# Shaping a minibinder against a HAD family phosphatase

Target, a HAD family phosphatase from Bacteria candidate phyla (possibly a single domain): MIYRAIIFDFFGVVGQSTYQLVGEDYTYTEAQNAQLHDLHKAFDNGFVGDQEFLQTYARIIGLPYEKFIKKYYTSEQRFRNSYAVLALVESLKKDYKVGLLSNVGQDAYTKFIEPIVHHFDEVVTSYDAQLAKPERAIFELMAHKLGVDVSECIMIDDSESNCEGARAAGMQAICFTTLDNLKQTLRIYLIQ

Starting binder, 63 residues: MTEEEKEKFYKAMRKDLKMILKDAEKVKEALENGESPEEVLEKVEFLEEQIDFFMLIFDDFKN

Co-folded model of the target and the binder:
Amino acid sequence: MIYRAIIFDFFGVVGQSTYQLVGEDYTYTEAQNAQLHDLHKAFDNGFVGDQEFLQTYARIIGLPYEKFIKKYYTSEQRFRNSYAVLALVESLKKDYKVGLLSNVGQDAYTKFIEPIVHHFDEVVTSYDAQLAKPERAIFELMAHKLGVDVSECIMIDDSESNCEGARAAGMQAICFTTLDNLKQTLRIYLIQ
Amino acid sequence: MTEEEKEKFYKAMRKDLKMILKDAEKVKEALENGESPEEVLEKVEFLEEQIDFFMLIFDDFKN
């Protein structure tokens, strides 16, 4: 197989975060989990804005808004880019098209992704496209923007369901764990 | 190299440099807020990673 494009997820791959401590620290009822799942999905896809997301989240988990906001923004302040992954991105651009494909809302995009989009050939976000991983259509859109066939793409994502979605769309996928594992796996796939 | 390619590179470098400056301010704030030496060191080490990356891109462009 000849690959011409490498596509990176942002959250959990390029961007590393210890945010979401509120959700990880609490045991929620089945109803709360369902509501949070729907809310996160809408927010990640860009269908709801930051203010509505935060207000609704606090209401669902039963925290006073002020307390919730402090925990939420404290978690986001610990976010950082992996410049080792960005160095890999830049090295790959010598021989490949390199894309960024993220399920993200507009405010998170502006804060975390927009500052580094210049390192990628093409960027697709769920809020702008109104499509989301793992749906086939967003992977097809990504390949189209890169000017390649889906079969010529490798998707790098830390979510198993997104990797399976990419494979179902006709891409190769690597489920991200460590940068060293990624580099080794890419070497195997990109050997000609 | 075209003038358009140079302008695009300078714009990209300036964006990366603004991020480095912003994160240097976070190190200063961490010290002023009394964060632990371990937390401050981690922020400094991250700043060094950003600078190493900046230099990598700069050196590649020059060559």
């Amino acid at each position: 197989m000849i690959y011409r494009a490498i596509i990176f997820d942002f959250f959990g791959v390029v961007g590393q975060s210890t945010y979401q401590l509120v959700g990880e620290d609490y045991t929620y009822t089945e109803a709360q989990n369902a509501q949070l799942h729907d809310l996160h999905k809408a927010f990640d896809n860009g269908f709801v804005g930051d203010q509505e997301f935060l207000q609704t989240y606090a209401r669902i988990i039963g925290l006073p808004y002020e307390k919730f906001i402090k925990k939420y923004y404290t978690s986001e302040q610990r976010f950082r880019n992996s410049y080792a992954v960005l160095a890999l991105v830049e090295s790959l651009k010598k021989d490949y098209k390199v894309g960024l494909l993220s399920n993200v809302g507009q405010d998170a995009y502006t804060k975390f992704i927009e500052p580094i989009v210049h390192h990628f050939d093409e960027v697709v976000t769920s809020y702008d496209a109104q499509l989301a991983k793992p749906e086939r259509a967003i992977f097809e859109l990504m390949a189209h923007k890169l000017g390649v066939d889906v079969s010529e793409c490798i998707m790098i994502d830390d979510s198993e369901s997104n990797c399976e979605g990419a494979r179902a769309a006709g891409m190769q996928a690597i489920c991200f764990t460590t940068l060293d594992n990624l580099k080794q796996t890419l070497r195997i796939y990109l050997i000609q | 190299m075209t003038e358009e390619e140079k302008e695009k590179f300078y714009k990209a470098m300036r964006k990366d440099l603004k991020m480095i400056l912003k994160d240097a301010e976070k190190v200063k704030e961490a010290l002023e807020n009394g964060e632990s030496p371990e937390e401050v060191l981690e922020k400094v080490e991250f700043l060094e990673e950003q600078i190493d990356f900046f230099m990598l891109i700069f050196d590649d462009f020059k060559n």

The site comprises the target's Gln77, Tyr83, Leu86, Ala87, Glu90, His118 and His119 in helices, and Arg80, Asn81 and Pro115 in loops. Binder helix 1 lies against the region from Pro115 to His119, while helix 2 runs from Arg80 across Tyr83 to Glu90.

Nothing here is measured: the structures are modelled, and each outcome is deduced from a computed rating of the interface. Every mutant is made from, and compared with, the running best, initially the starting binder.

## The contacts at His118 and Lys94

What does A12T/K15Y/Q50I/D60Y do? In binder helix 1, Ala12 and Lys15 rest against target His118. Binder Gln50 in helix 2 meets target Tyr83, and Asp60, in the loop beyond, forms a salt bridge with target Lys94.

Prediction: The modelled interface deteriorates sharply, and the mutant has no reliable placement. Crowding near His118 or removal of the Asp60 charge could contribute, but the edits cannot be separated.

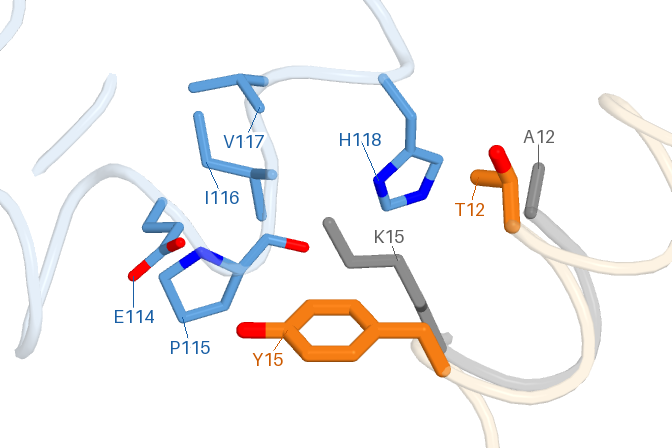
K15Y and A12T near target Pro115 and His118, with the mutant laid onto the earlier pose; old side chains are gray, new ones orange and target residues blue. Throughout, dashed lines are the polar contacts of just the one model drawn; some don't hold up in repeat predictions, and the text doesn't count them.

How does A12K/D60E fare? It replaces the small binder side chain touching target His118 and lengthens the acid paired with target Lys94.

Prediction: The effect is strongly negative, and the pose becomes uncertain. Glutamate retains the charge, so keeping an acid at position 60 is evidently not enough to protect this mutant.

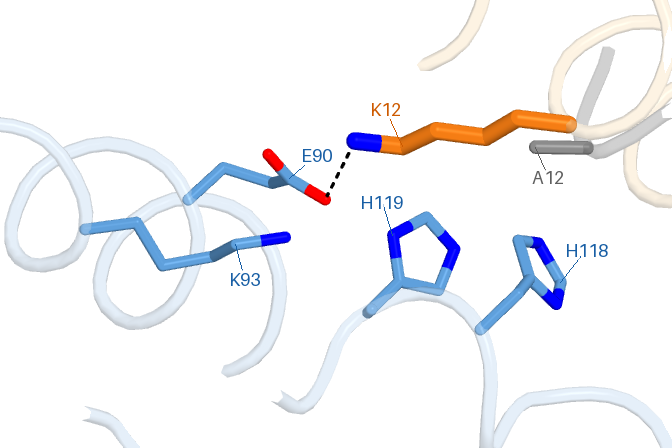
A12K with target Glu90, Lys93, His118 and His119.

What follows from A12V/F46M? Binder Ala12 contacts target His118, while Phe46 in helix 2 lies against target Arg80 and Tyr83.

Prediction: This is a poorer predicted binder, with no dependable pose. Methionine lacks a flat ring to lay against those neighbors, but the valine could equally be responsible.

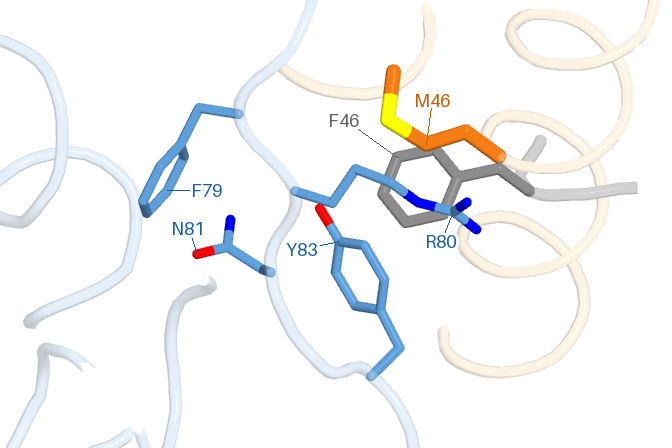
F46M with target Phe79, Arg80, Asn81 and Tyr83.

And A12V alone? Only the binder's methyl group against target His118 is enlarged.

Prediction: The edit is computed to be unfavorable, and the binder again fails to settle. Valine thus suffices for a loss, leaving the effect of F46M unknown. Its branching close to the backbone, shared with threonine, may suit this helical position poorly.

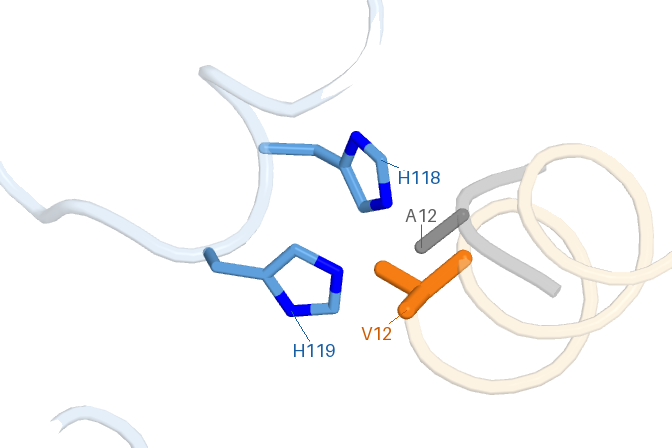
A12V beside target His118 and His119.

## Helix 2, from Arg80 to Glu90

What happens with E42R/L56S/I57V/D60F? Binder Glu42 and Asp60 form salt bridges with target Arg80 and Lys94, respectively. Binder Leu56 grazes target Ala87, and Ile57 leans on target Glu90.

Prediction: These edits are predicted to weaken binding. No trustworthy pose emerges. Both acids are gone and a positive charge is introduced near Arg80, which is a plausible but untested explanation.

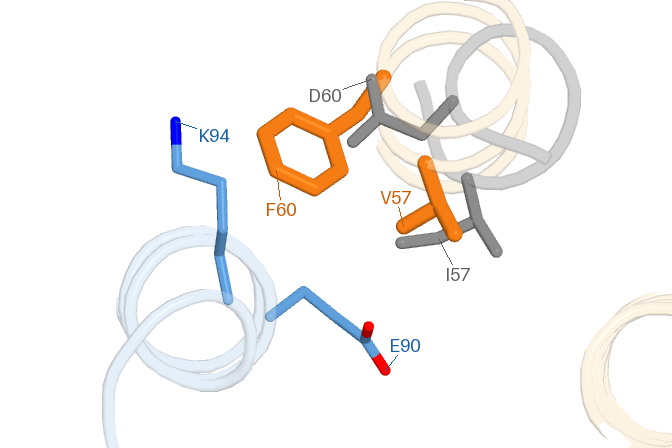
D60F and I57V with target Glu90 and Lys94.

How does the interface respond to D16L/Q50V/F53N/L56Y? Binder Asp16 hydrogen-bonds to target His118 and His119, and Phe53 nestles among target Tyr83, Leu86, Ala87, Glu90 and His119. Binder Gln50 touches target Tyr83, and Leu56 brushes target Ala87.

Prediction: The modelled interface deteriorates greatly, leaving no credible pose. Leucine cannot make the aspartate's hydrogen bonds, and asparagine offers little of the ring's nonpolar surface. Either could matter.

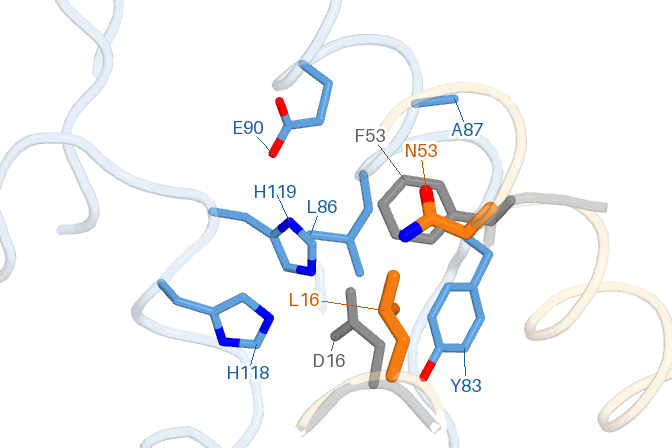
F53N and D16L near target Tyr83, Leu86, Ala87, Glu90, His118 and His119, with the mutant laid onto the earlier pose.

What about E42F/F53Y? Binder Glu42 pairs with target Arg80, and Phe53 occupies the patch around target Leu86 and Ala87.

Prediction: The mutant is a much poorer predicted binder and cannot be placed reliably. The added hydroxyl may be unwelcome in a largely nonpolar patch, although the bulky ring at position 42 is also a suspect.

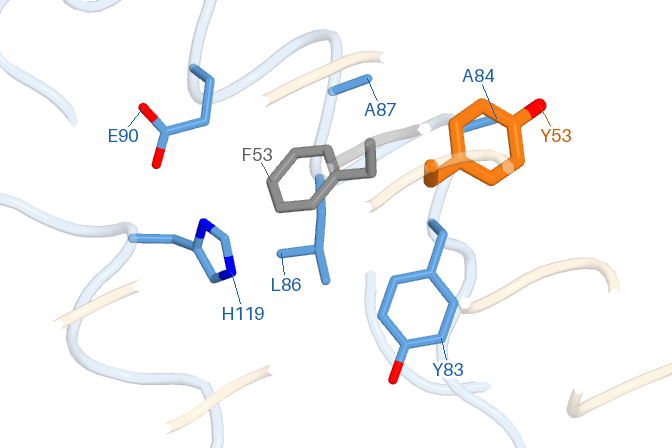
F53Y with target Tyr83, Leu86, Ala87, Glu90 and His119.

What does F46Y do? It adds a hydroxyl to the binder ring lying against target Arg80 and Tyr83.

Prediction: The effect is positive, and this mutant becomes the running best. Tyr46 keeps the ring contacts and gains a hydrogen bond to the backbone of target Asn81. That bond probably explains the gain, since a loop can expose backbone groups to a well-placed hydroxyl. The improvement comes even though binder Glu42 loses its salt bridge to Arg80.

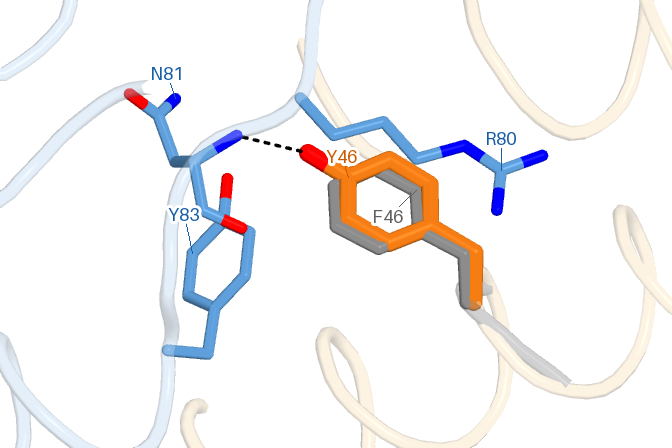
F46Y with target Arg80, Asn81 and Tyr83.

## The Pro115 and His118 patch and the Arg80 loop

How does A12N/K15Q/Y46H/Q50I compare? Binder Ala12 and Lys15 contact target His118, and Gln50 contacts target Tyr83. Binder Tyr46 lies against target Arg80 and Tyr83 while bonding to Asn81.

Prediction: The combination is computed to be highly unfavorable. All the replacements keep the old packing partners, and binder Gln15 also reaches target Pro115. However, His46 makes no bond to the target's Asn81 backbone. Its shorter reach may account for part of the loss.

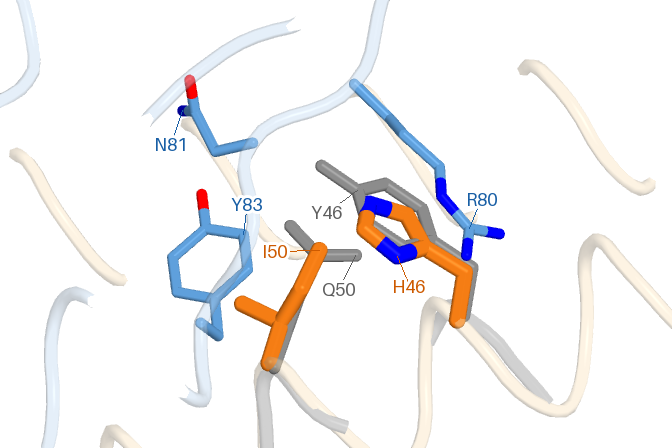
Y46H and Q50I with target Arg80, Asn81 and Tyr83.

What comes of K15L/E42S? Binder Lys15 rests on target His118, and Glu42 now makes only glancing contact with target Arg80.

Prediction: The modelled interface improves, and both edits join Tyr46 in the running best. Leu15 still meets His118, while Ser42 hydrogen-bonds to Arg80. Leucine may offer the histidine ring a better nonpolar partner, and serine may suit a close approach to the loop. Their separate shares are unknown.

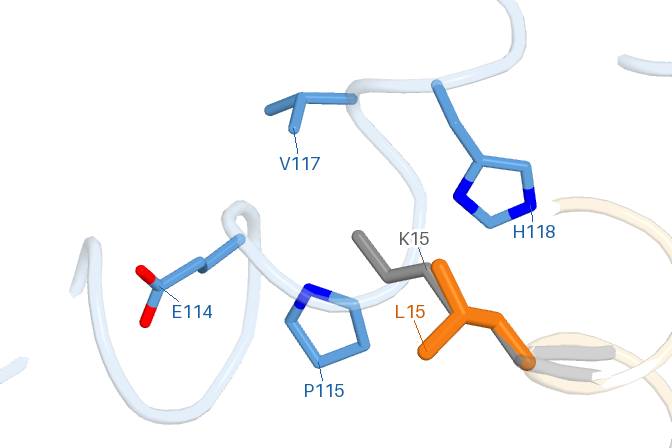
K15L with target Glu114, Pro115, Val117 and His118.

Does M19Q change anything? Binder Met19, in helix 1, packs against target Pro115 and Ile116.

Prediction: The effect is about neutral, so the running best stands. Gln19 only skims target Tyr83 and Pro115, suggesting that methionine's packing contributes little.

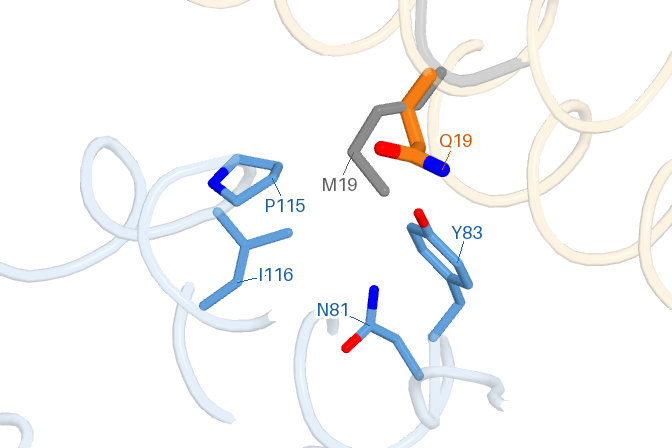
M19Q with target Asn81, Tyr83, Pro115 and Ile116.

## The flanks of helix 2

What is the effect of E49K? This reverses the charge of a binder residue that only just reaches target Tyr83.

Prediction: The edit is predicted to weaken binding considerably. The binder shifts, with Lys49 forming a salt bridge to target Asp25 and binder Glu39 meeting target Thr74. Binder Ser42 loses its hydrogen bond to target Arg80, though binder Lys43 also moves away from that like charge. The new attraction may draw the binder into a less suitable position.

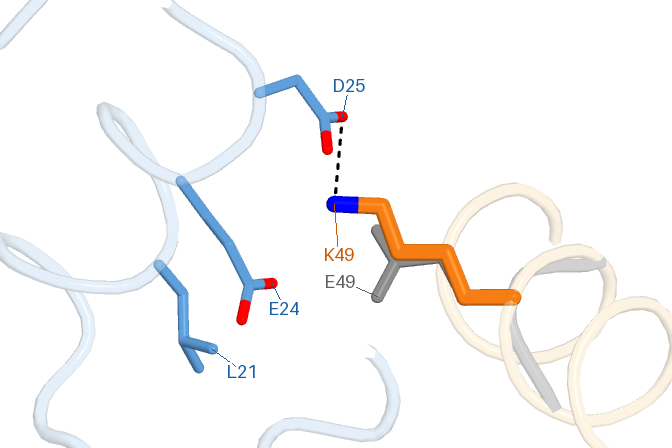
E49K with target Leu21, Glu24 and Asp25, the old binder laid onto the new pose.

Where does A12H/I57L/F58Y/F61K lead? Binder Ala12 touches target His118, and Ile57 touches target Glu90. Neither Phe58 in helix 2 nor Phe61 in the following loop has a lasting target contact.

Prediction: This is a better predicted binder, and the running best takes on all four edits. His12 and Leu57 keep their predecessors' partners, Tyr58 lightly touches target His119, and Lys61 makes no steady contact. Binder Asp60 loses its salt bridge to target Lys94. These contacts do not clearly explain the gain, but they show that position 12 can hold something larger than alanine.

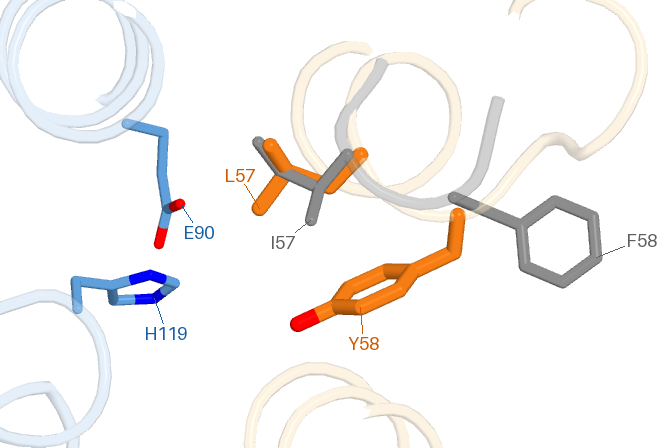
I57L and F58Y with target Glu90 and His119.

How does H12Q/S42V/Y46L/Y58Q perform? Binder His12 lies on target His118, and Tyr58 grazes target His119. Binder Ser42 hydrogen-bonds to target Arg80, including through backbone, and Tyr46 contacts target Arg80, Asn81 and Tyr83.

Prediction: The effect is markedly negative, with no convincing pose. Valine and leucine remove both hydroxyls facing the Arg80 loop, a likely cost, though the other edits may add to it.

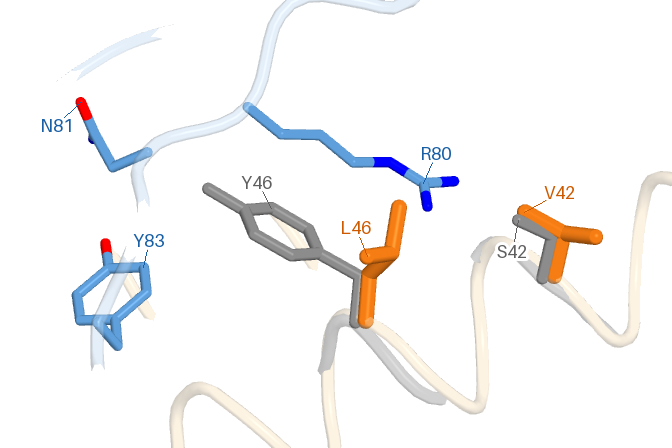
Y46L and S42V near target Arg80, Asn81 and Tyr83, with the mutant laid onto the earlier pose.

## Contacts at Pro115, Leu86 and Ala87

What does M19Q/D23N bring? Binder Met19 now rests on target Pro115 alone, and Asp23, further along helix 1, has no persistent target partner.

Prediction: The modelled interface is essentially unchanged, and neither edit is kept. Gln19 takes over the Pro115 contact, while Asn23 likewise finds no partner. Both positions seem to tolerate an amide.

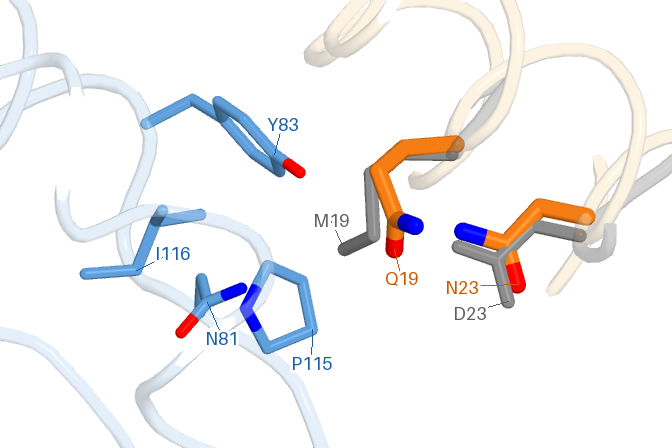
M19Q and D23N with target Asn81, Tyr83, Pro115 and Ile116.

What happens with L56A? Binder Leu56 makes a faint contact with target Ala87.

Prediction: The edit is computed to make little difference and is not carried forward. Ala56 loses the contact, which was apparently too marginal to matter.

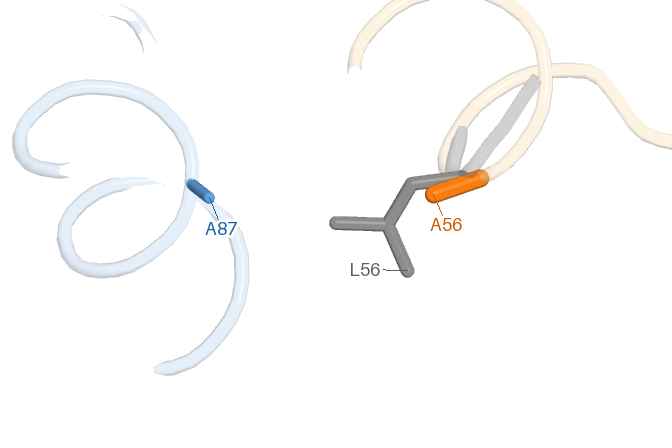
L56A beside target Ala87.

And with F53A? Binder Phe53 sits against target Tyr83, Leu86, Ala87 and His119.

Prediction: The modelled interface deteriorates severely, and the binder has no reliable position. This single edit isolates the importance of the ring, which probably fills a nonpolar patch that a methyl group cannot cover. That also fits the earlier losses involving asparagine and tyrosine here.

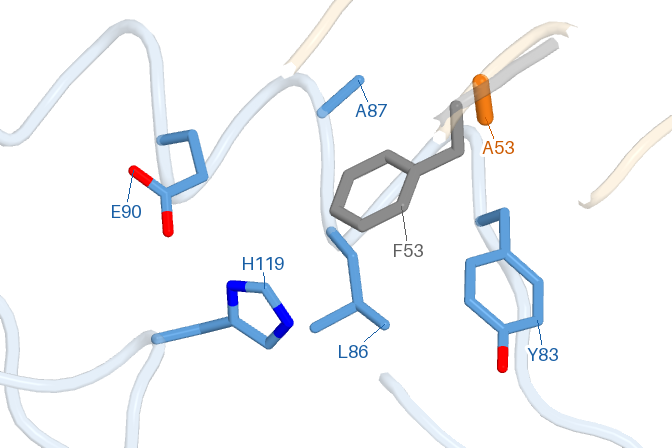
F53A near target Tyr83, Leu86, Ala87 and His119, with the mutant laid onto the earlier pose.

How does M19Q alone behave in the present running best? Binder Met19 again starts against target Pro115.

Prediction: Binding is expected to stay about level, and methionine is retained. Gln19 preserves the contact, probably because its chain is of similar length. Binder Gln50 loses a hydrogen bond to target Tyr83 without evident cost.

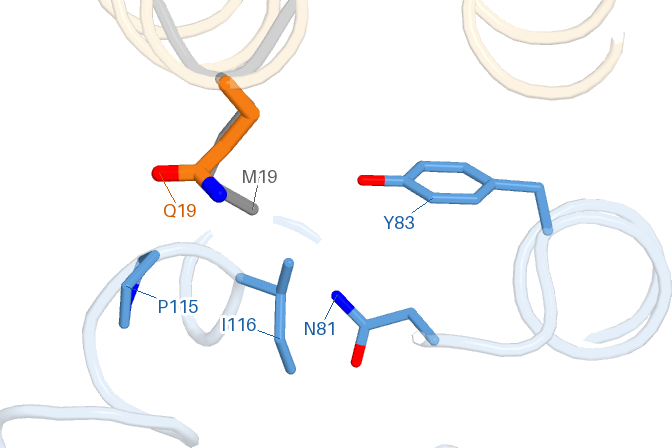
M19Q with target Asn81, Tyr83, Pro115 and Ile116.

## What the target wants

The best design overall carries A12H/K15L/E42S/F46Y/I57L/F58Y/F61K. It is a far better predicted binder than the starting design, and its interface is modelled with confidence.

Final binder: MTEEEKEKFYKHMRLDLKMILKDAEKVKEALENGESPEEVLSKVEYLEEQIDFFMLLYDDKKN

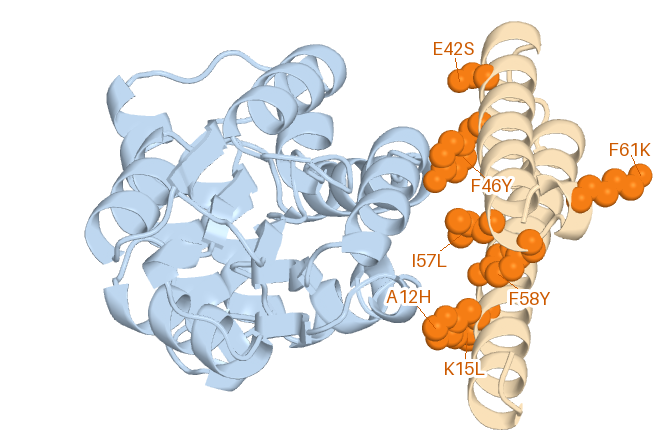
The whole final complex, with the target pale blue, the binder pale orange and side chains that differ from the start as orange spheres.

The predictions most clearly favor two rings on binder helix 2: Phe53 in the nonpolar patch around target Leu86 and Ala87, and Tyr46 against target Arg80 and Tyr83, bonding to the Asn81 backbone. They also favor small, polar Ser42 beside target Arg80, His12 and Leu15 against target His118, and Leu57 on target Glu90, although these arrive only in combinations. Binder Asp16 supplies hydrogen bonds to target His118 and His119 and appears worth keeping, but is never tested alone.

Binder positions 19, 23 and 56 tolerate the substitutions tried, and the design improves without the original salt bridges to target Arg80 and Lys94. The predictions argue against valine at binder position 12, lysine at 49 and stripping the ring from 53, and less directly against giving up the hydroxyls that face the Arg80 loop.